Shaping a nanobody against the molybdopterin synthase sulfur carrier subunit

A phenylalanine sits just ahead of the Ala-Gly-Gly tail of the bacterial molybdopterin synthase sulfur carrier subunit, offering a binder an aromatic ring on a loop. This protein is our target, and the binder is a nanobody. Every structure and binding outcome here comes from computation, with nothing measured.

Target sequence: MKNKVLFFGILEDIVGSKELIISESNSSDELLKNIKKQYPELENKTFQIAVNQQIINTNTTLNDGDEIALLPPFAGG

Starting nanobody: EVQLVESGGGLVQTGDSLRLSCAASGSVSSDDAMAWFRQAPGKQRELVARVVYSRFTEYADFAKVRFTISRDTAKQTVYLQMSSLRPEDTAVYYCAVEGITRAYWGQGTQVTVSS

Co-folded model of the target and the binder:
Amino acid sequence: MKNKVLFFGILEDIVGSKELIISESNSSDELLKNIKKQYPELENKTFQIAVNQQIINTNTTLNDGDEIALLPPFAGG
Amino acid sequence: EVQLVESGGGLVQTGDSLRLSCAASGSVSSDDAMAWFRQAPGKQRELVARVVYSRFTEYADFAKVRFTISRDTAKQTVYLQMSSLRPEDTAVYYCAVEGITRAYWGQGTQVTVSS
Repeated sequence: MKNKVLFFGILEDIVGSKELIISESNSSDELLKNIKKQYPELENKTFQIAVNQQIINTNTTLNDGDEIALLPPFAGG
Repeated sequence: EVQLVESGGGLVQTGDSLRLSCAASGSVSSDDAMAWFRQAPGKQRELVARVVYSRFTEYADFAKVRFTISRDTAKQTVYLQMSSLRPEDTAVYYCAVEGITRAYWGQGTQVTVSS
């Protein structure tokens, strides 16, 4: 299973890329844990997560090829 | 300076559909959010739906199934397609642009759903 993860704003700067491919994650919570292991600085940042362009508020099952986006706050952070 | 004009409101019956439009004048960045809020008499203004970075959507729980937000970037216009309307949806619906330094609000458009 592979998922493209897009990074916006300051999150792009932290990661050093606009996107990464993340493997072996079955849910949004699991994917976030994996990314934060690679980029611990993200633990201190506020952001929303979108799956296939829908912002989610709860842990969401991921399918192969789902597109994930990490979105920093837009109204002053 | 951004100015927002909502349109498409009106009086409809329970079960009807309605499409709201909000056109922005001035410069709106793709990094800005465009959103619909609503306020019923005696209630606080509440988020209905938001589009972030021109393509990522967020919905309030009451709106997730029945409402769809979309954005036409070329026209700087955001839409709210409302279906299966109920009397509880009666409110003034406000368009907003949520930018880095400030938010801009429209005048609102009244939606009234009769039983």

Numbering runs sequentially along each chain, without an antibody scheme. The nanobody's CDR2 loop lies against the target's strands, while residues from all its CDRs meet that phenylalanine, Phe74. Each step mutates the incumbent, the best design so far, and is compared with it. Mutated residues are always the binder's.

Step 1. In CDR2, Tyr53 rests on the target's Phe8, Leu71 and Pro72, while Arg55 grazes its Leu6 and Gln53. Do Y53V and R55T together weaken or strengthen the predicted grip?

Result: They weaken it greatly, leaving no reliable pose. Valine may be too short for that hydrophobic patch, though either mutation could be responsible.

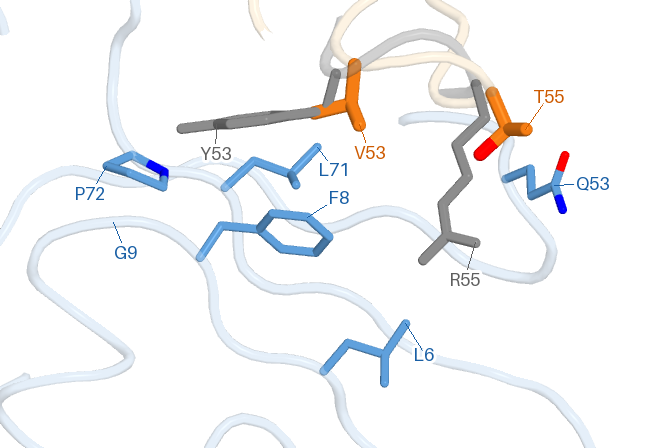
Y53V and R55T, laid onto the earlier design's pose near target Phe8, Gln53 and Leu71, with old side chains gray, new ones orange and target residues blue. Each close-up shows one of several predicted models, with close polar atoms joined by dashes; the text counts only contacts that most of the models share.

Step 2. Arg50 in CDR2 leans on the target's Phe74. Should we expect R50G to boost binding?

Result: No, expect a decline. The pose becomes uncertain, perhaps because glycine removes a long, charged side chain from the interface.

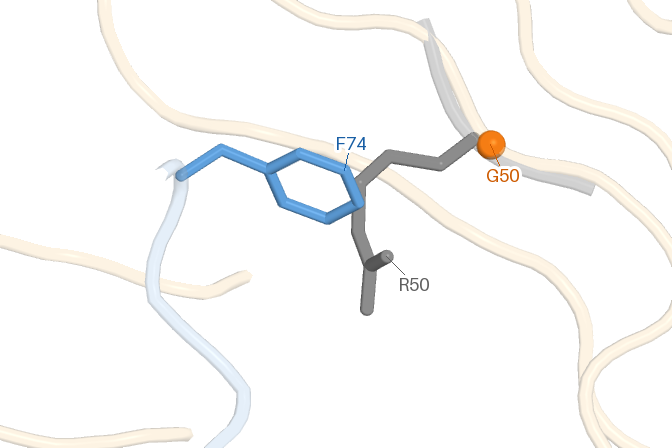
R50G beside target Phe74.

Step 3. Ala33 in CDR1 touches the target's Phe74, and Phe56 in CDR2 nestles among its Phe8, Ala50, Gln53, Ile55, Ala69 and Leu71. With A33G and F56I, would binding remain the same?

Result: No, it is predicted to fall sharply, with no dependable pose. Both mutations trim nonpolar surface, and their effects cannot be separated.

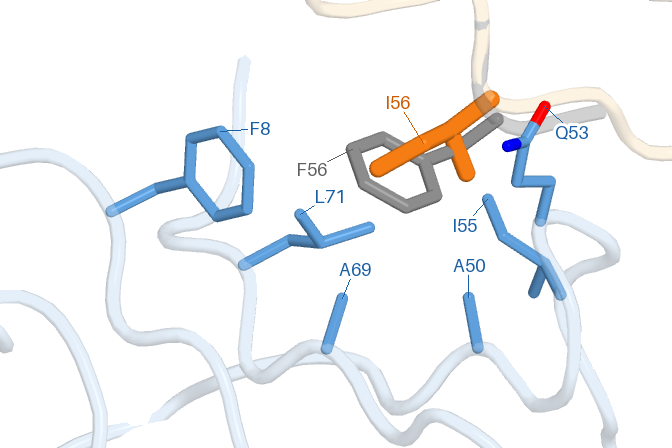
F56I among target Phe8, Ala50, Ile55 and Leu71.

Step 4. Ile100 in CDR3 has no consistent contact with the target. Does I100V make the association less stable?

Result: No, predicted stability is about the same. Valine only brushes the target's Ala75, so the lost carbon seems to matter little. Ile100 stays.

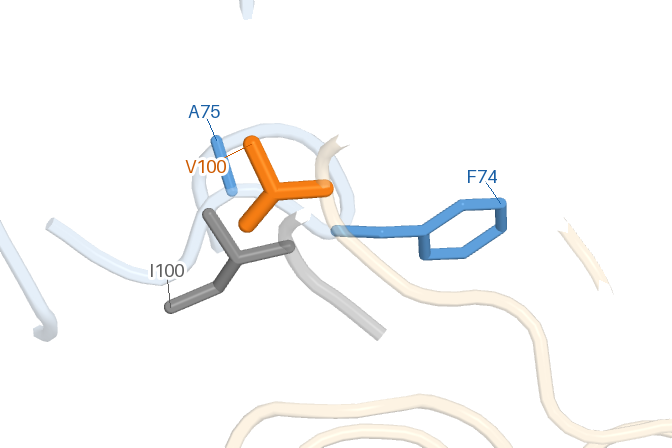
I100V near target Phe74 and Ala75.

Step 5. Phe56 occupies the largely hydrophobic surface around the target's Phe8, Ala50 and Leu71. Would F56W give a stronger or weaker binder?

Result: Much weaker in the prediction, with no trustworthy pose. Tryptophan is also aromatic, so this spot probably selects for size and shape as well.

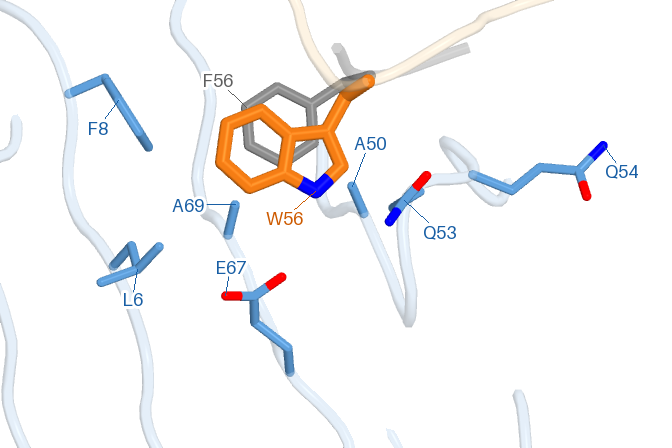
F56W near target Phe8, Ala50 and Ala69.

Step 6. Arg50 lies against the target's Phe74. Does R50H weaken or strengthen the grip?

Result: It weakens the modelled grip. Histidine still meets Phe74, and the binder's Arg55 settles against target Gln53, so the contacts do not explain the drop. Arginine's reach or charge may matter.

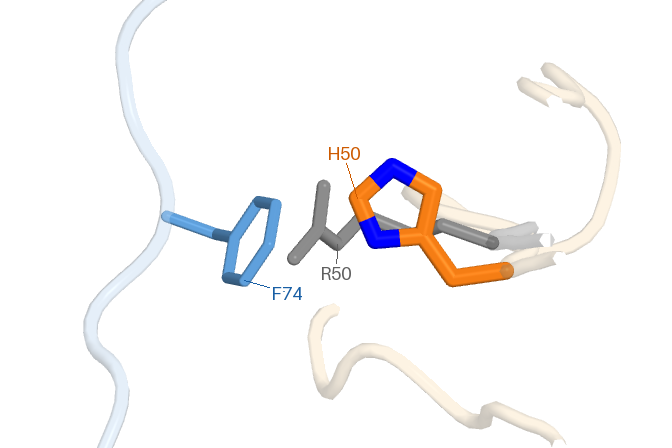
R50H beside target Phe74.

Step 7. Thr57 in CDR2 pairs backbone to backbone with the target's Gln53 and Ile55, and its side chain hydrogen-bonds to the Gln53 backbone. Glu98 in CDR3 touches target Phe74. Should we expect T57Y with E98G to boost binding?

Result: Yes, a boost is likely, and both are carried forward. Tyr57 keeps the backbone pairing without the side-chain bond, and Gly98 skims Phe74 and Ala75. The binder's Tyr53 gains Phe74 as Arg50 loses it, and its Ala103 meets Ala75. Removing glutamate may make room for the tail, but credit cannot be assigned here.

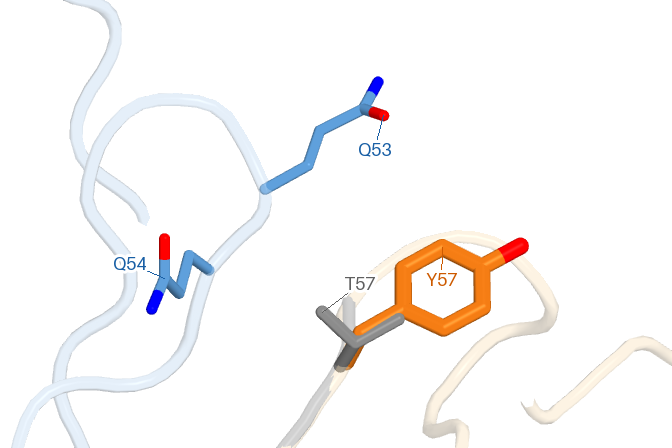
T57Y beside target Gln53 and Gln54.

Step 8. Tyr53 now spans the target's Phe8, Leu71 and Phe74, and Phe56 covers the neighboring strands. With Y53L and F56N, would binding remain the same?

Result: No, a steep decrease is predicted, and the pose is unresolved. Both rings are gone, and polar asparagine probably suits the hydrophobic surface poorly.

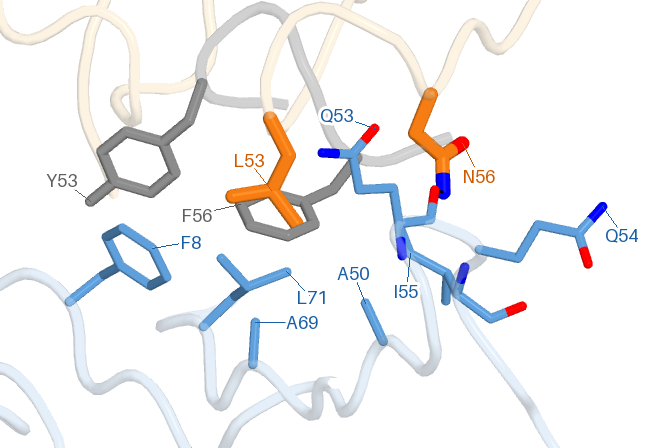
F56N and Y53L near target Phe8, Ile55 and Leu71.

Step 9. Glu58 in CDR2 hydrogen-bonds to the target's Gln48 and touches its Ile55, while Arg102 in CDR3 grazes its Ala75. Do E58N and R102T make the association less stable?

Result: Yes, the modelled association is less stable. Thr102 still grazes Ala75, and the shorter Asn58 keeps Ile55 but loses Gln48. That bond may contribute, though both mutations also remove a charge.

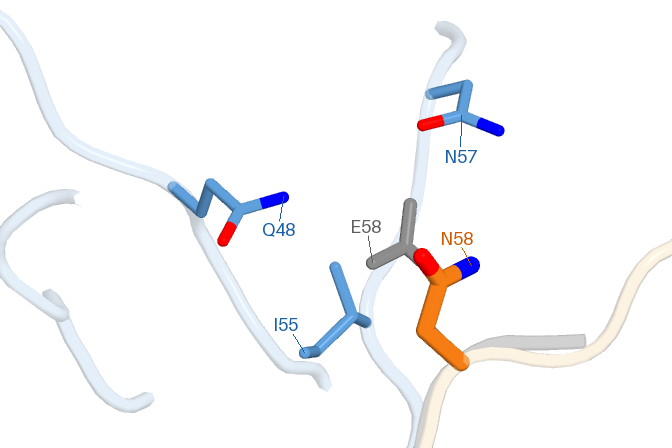
E58N near target Gln48, Ile55 and Asn57.

Step 10. Ala33 offers the target's Phe74 only a methyl group. Would A33Y give a stronger or weaker binder?

Result: Stronger, by prediction, and it joins the incumbent. Tyr33 lies against Phe74 and Ala75 and hydrogen-bonds to the Ala75 backbone. The binder's Ile100 gains Pro72 and Phe74, and its Trp105 gains Gly76. A ring with a hydroxyl seems well matched to a tail offering both an aromatic group and exposed backbone.

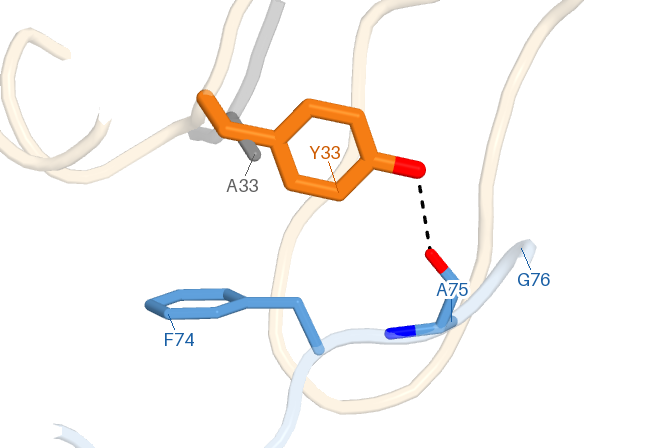
A33Y beside target Phe74, Ala75 and Gly76.

Step 11. Tyr33 holds the target's Phe74 and Ala75. Does Y33M weaken or strengthen the grip?

Result: It weakens the predicted grip. Methionine keeps only Phe74, Ile100 loses its contacts, and Glu58 switches from target Gln48 to Asn57. Hydrophobic bulk alone apparently cannot replace tyrosine.

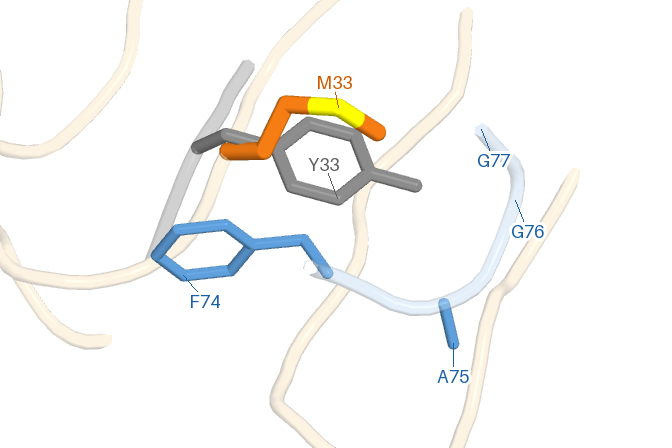
Y33M beside target Phe74 and Ala75.

Step 12. Tyr53 touches the target's Phe8, Leu71 and Phe74, and Tyr57 pairs with its backbone at Gln53 and Ile55. Should we expect Y53L with Y57G to boost binding?

Result: No, expect a large decline, with no credible pose. Leucine may cover the patch poorly, and flexible glycine may loosen the pairing.

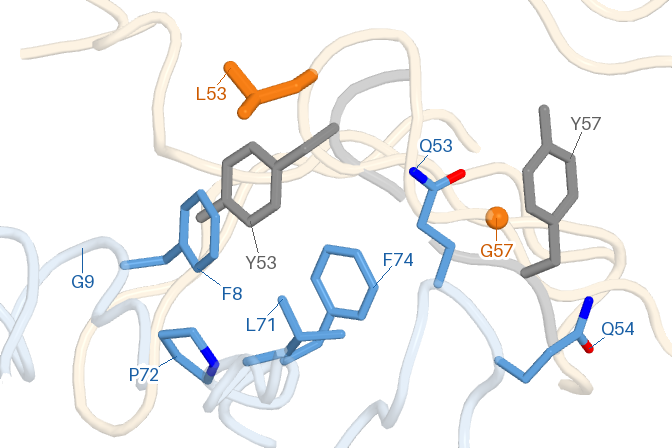
Y53L and Y57G near target Phe8, Gln53 and Leu71.

Step 13. Arg50 now hydrogen-bonds to the backbone of the target's last residue, Gly77. If R50Q were the only difference, would binding remain the same?

Result: No, it is predicted to decrease. Gln50 touches target Ile55 instead. The binder's Val52 and Tyr53 lose Phe74, and Tyr33 loses its Ala75 bond, despite new contacts by Val52 and Ala103. Arginine's length and charge plausibly help secure the tail.

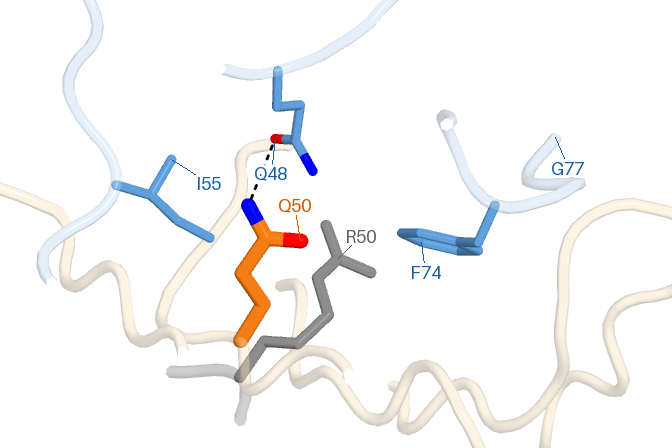
R50Q near target Ile55, Phe74 and Gly77.

Step 14. Asp31 in CDR1 brushes the target's Phe74, and Glu58 contacts its Gln48 and Ile55. Do D31M and E58M make the association less stable?

Result: No, computed stability is about the same, and neither is kept. Met31 makes no lasting contact, Met58 retains only Ile55, and Tyr33 moves its hydrogen bonding from Ala75 to Gly76 and Gly77. The Gln48 bond thus seems dispensable, or is compensated here.

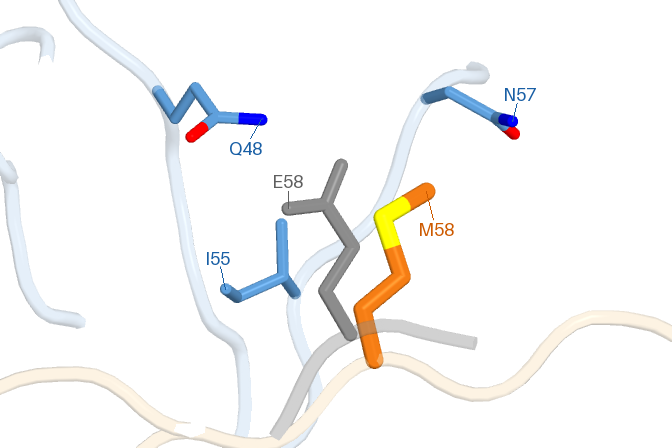
E58M near target Gln48, Ile55 and Asn57.

Step 15. Tyr53 bridges the target's Phe8, Leu71 and Phe74. Would Y53D give a stronger or weaker binder?

Result: Far weaker in the model, with no settled pose. A short, charged side chain is probably a poor partner for these nonpolar residues.

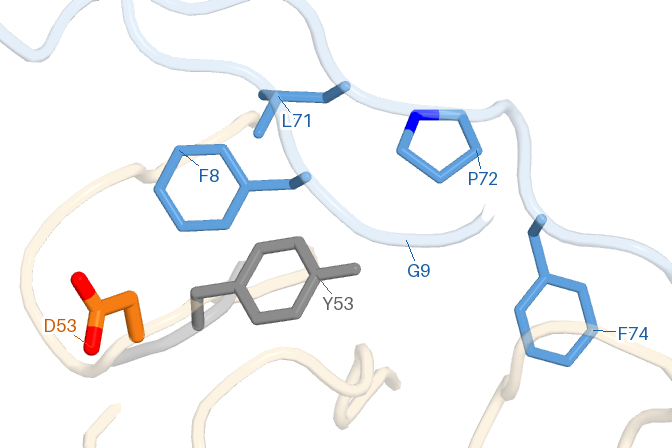
Y53D near target Phe8, Leu71 and Phe74.

Step 16. Beside Tyr53 on that patch, Arg55 now forms a salt bridge with the target's Glu67. Do Y53M and R55K weaken or strengthen the grip?

Result: They weaken the predicted grip greatly. Met53 reaches only Phe8, Lys55 loses the bridge and just brushes target Gln53, and Trp105 leaves Gly76. Keeping the general chemistry at both positions appears insufficient.

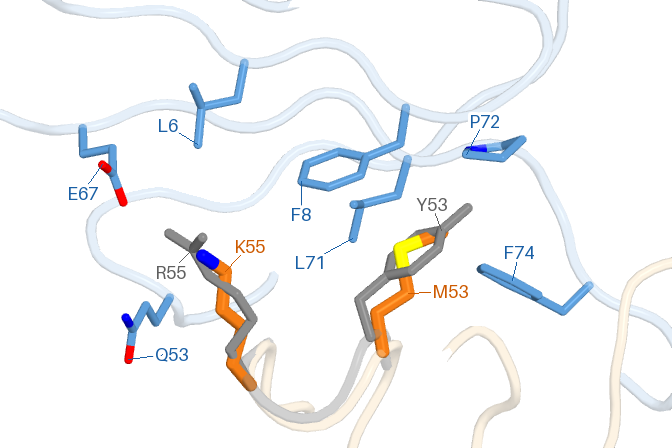
Y53M and R55K near target Phe8, Glu67 and Leu71.

Step 17. The Tyr53 ring still covers the target's Phe8, Leu71 and Phe74. Should we expect Y53Q to boost binding?

Result: No, expect a severe decline. Glutamine retains only Phe8, and Ile100 loses Phe74. A broad ring seems necessary to link the target's strands with its tail.

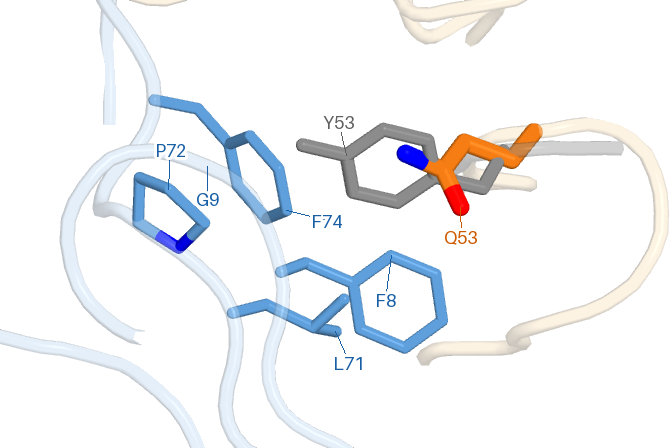
Y53Q near target Phe8, Leu71 and Phe74.

Step 18. Gly99 in CDR3 makes a backbone-to-backbone hydrogen bond with the target's Ala75. If G99K were the only difference, would binding remain the same?

Result: No, it is predicted to increase, and Lys99 is carried forward. The bond persists, while Val52 gains target Leu71 and Tyr53 gains Pro72. The lysine side chain shows no contact of its own, so replacing glycine may simply steady the loop.

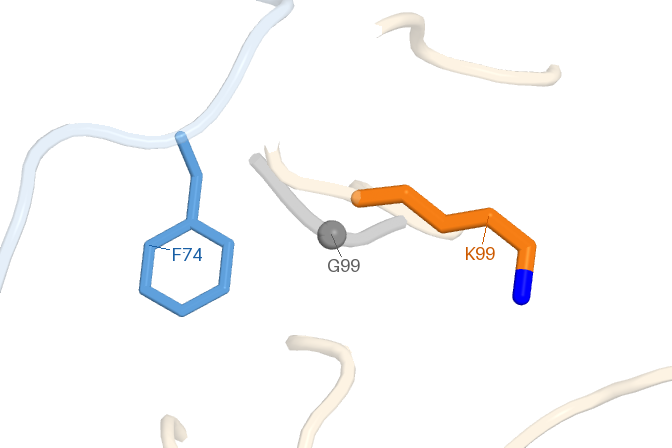
G99K near target Phe74.

Step 19. Tyr57 pairs through its backbone with the target's Gln53 and Ile55. Does the reversion Y57T make the association less stable?

Result: Yes, the predicted association becomes far less stable. The pairing survives, but Val52 loses Leu71 and Ile100 loses Pro72. Tyrosine matters in this background, perhaps by positioning CDR2, although its direct contacts do not explain so large an effect.

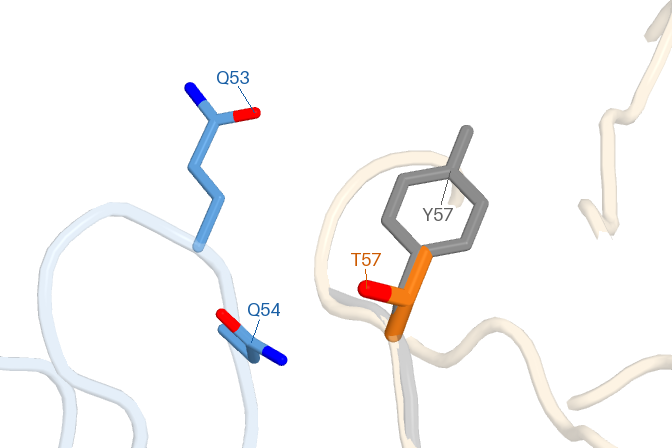
Y57T beside target Gln53 and Gln54.

The best design is the incumbent from step 18, carrying A33Y, T57Y, E98G and G99K. Its interface is confidently modelled, and its predicted binding is far better than the starting nanobody's.

Final nanobody: EVQLVESGGGLVQTGDSLRLSCAASGSVSSDDYMAWFRQAPGKQRELVARVVYSRFYEYADFAKVRFTISRDTAKQTVYLQMSSLRPEDTAVYYCAVGKITRAYWGQGTQVTVSS

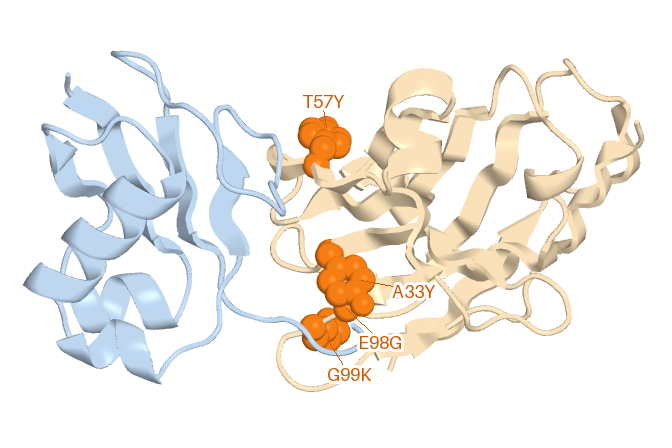
The final complex, with the target pale blue, the binder pale orange and side chains that differ from the start as orange spheres.

For this target, the predictions favor a binder that covers the hydrophobic strands and holds the tail. In CDR2, that means phenylalanine at 56 over the target's Phe8, Ala50 and Leu71, tyrosine at 53 reaching from Phe8 to Phe74, and tyrosine at 57 pairing with the target's backbone. Along the tail, they favor tyrosine at 33 for Phe74 and Ala75, arginine at 50 for Gly77, and lysine over glycine at 99. Gly98 and the Arg55 salt bridge belong to the best design, but neither was tested alone.

The predictions disfavor nonaromatic residues at 53, resizing the ring at 56, shortening Arg50, and putting methionine at 33 or threonine at 57. Positions 31, 58 and 100 look more forgiving, though only for some of the substitutions tried.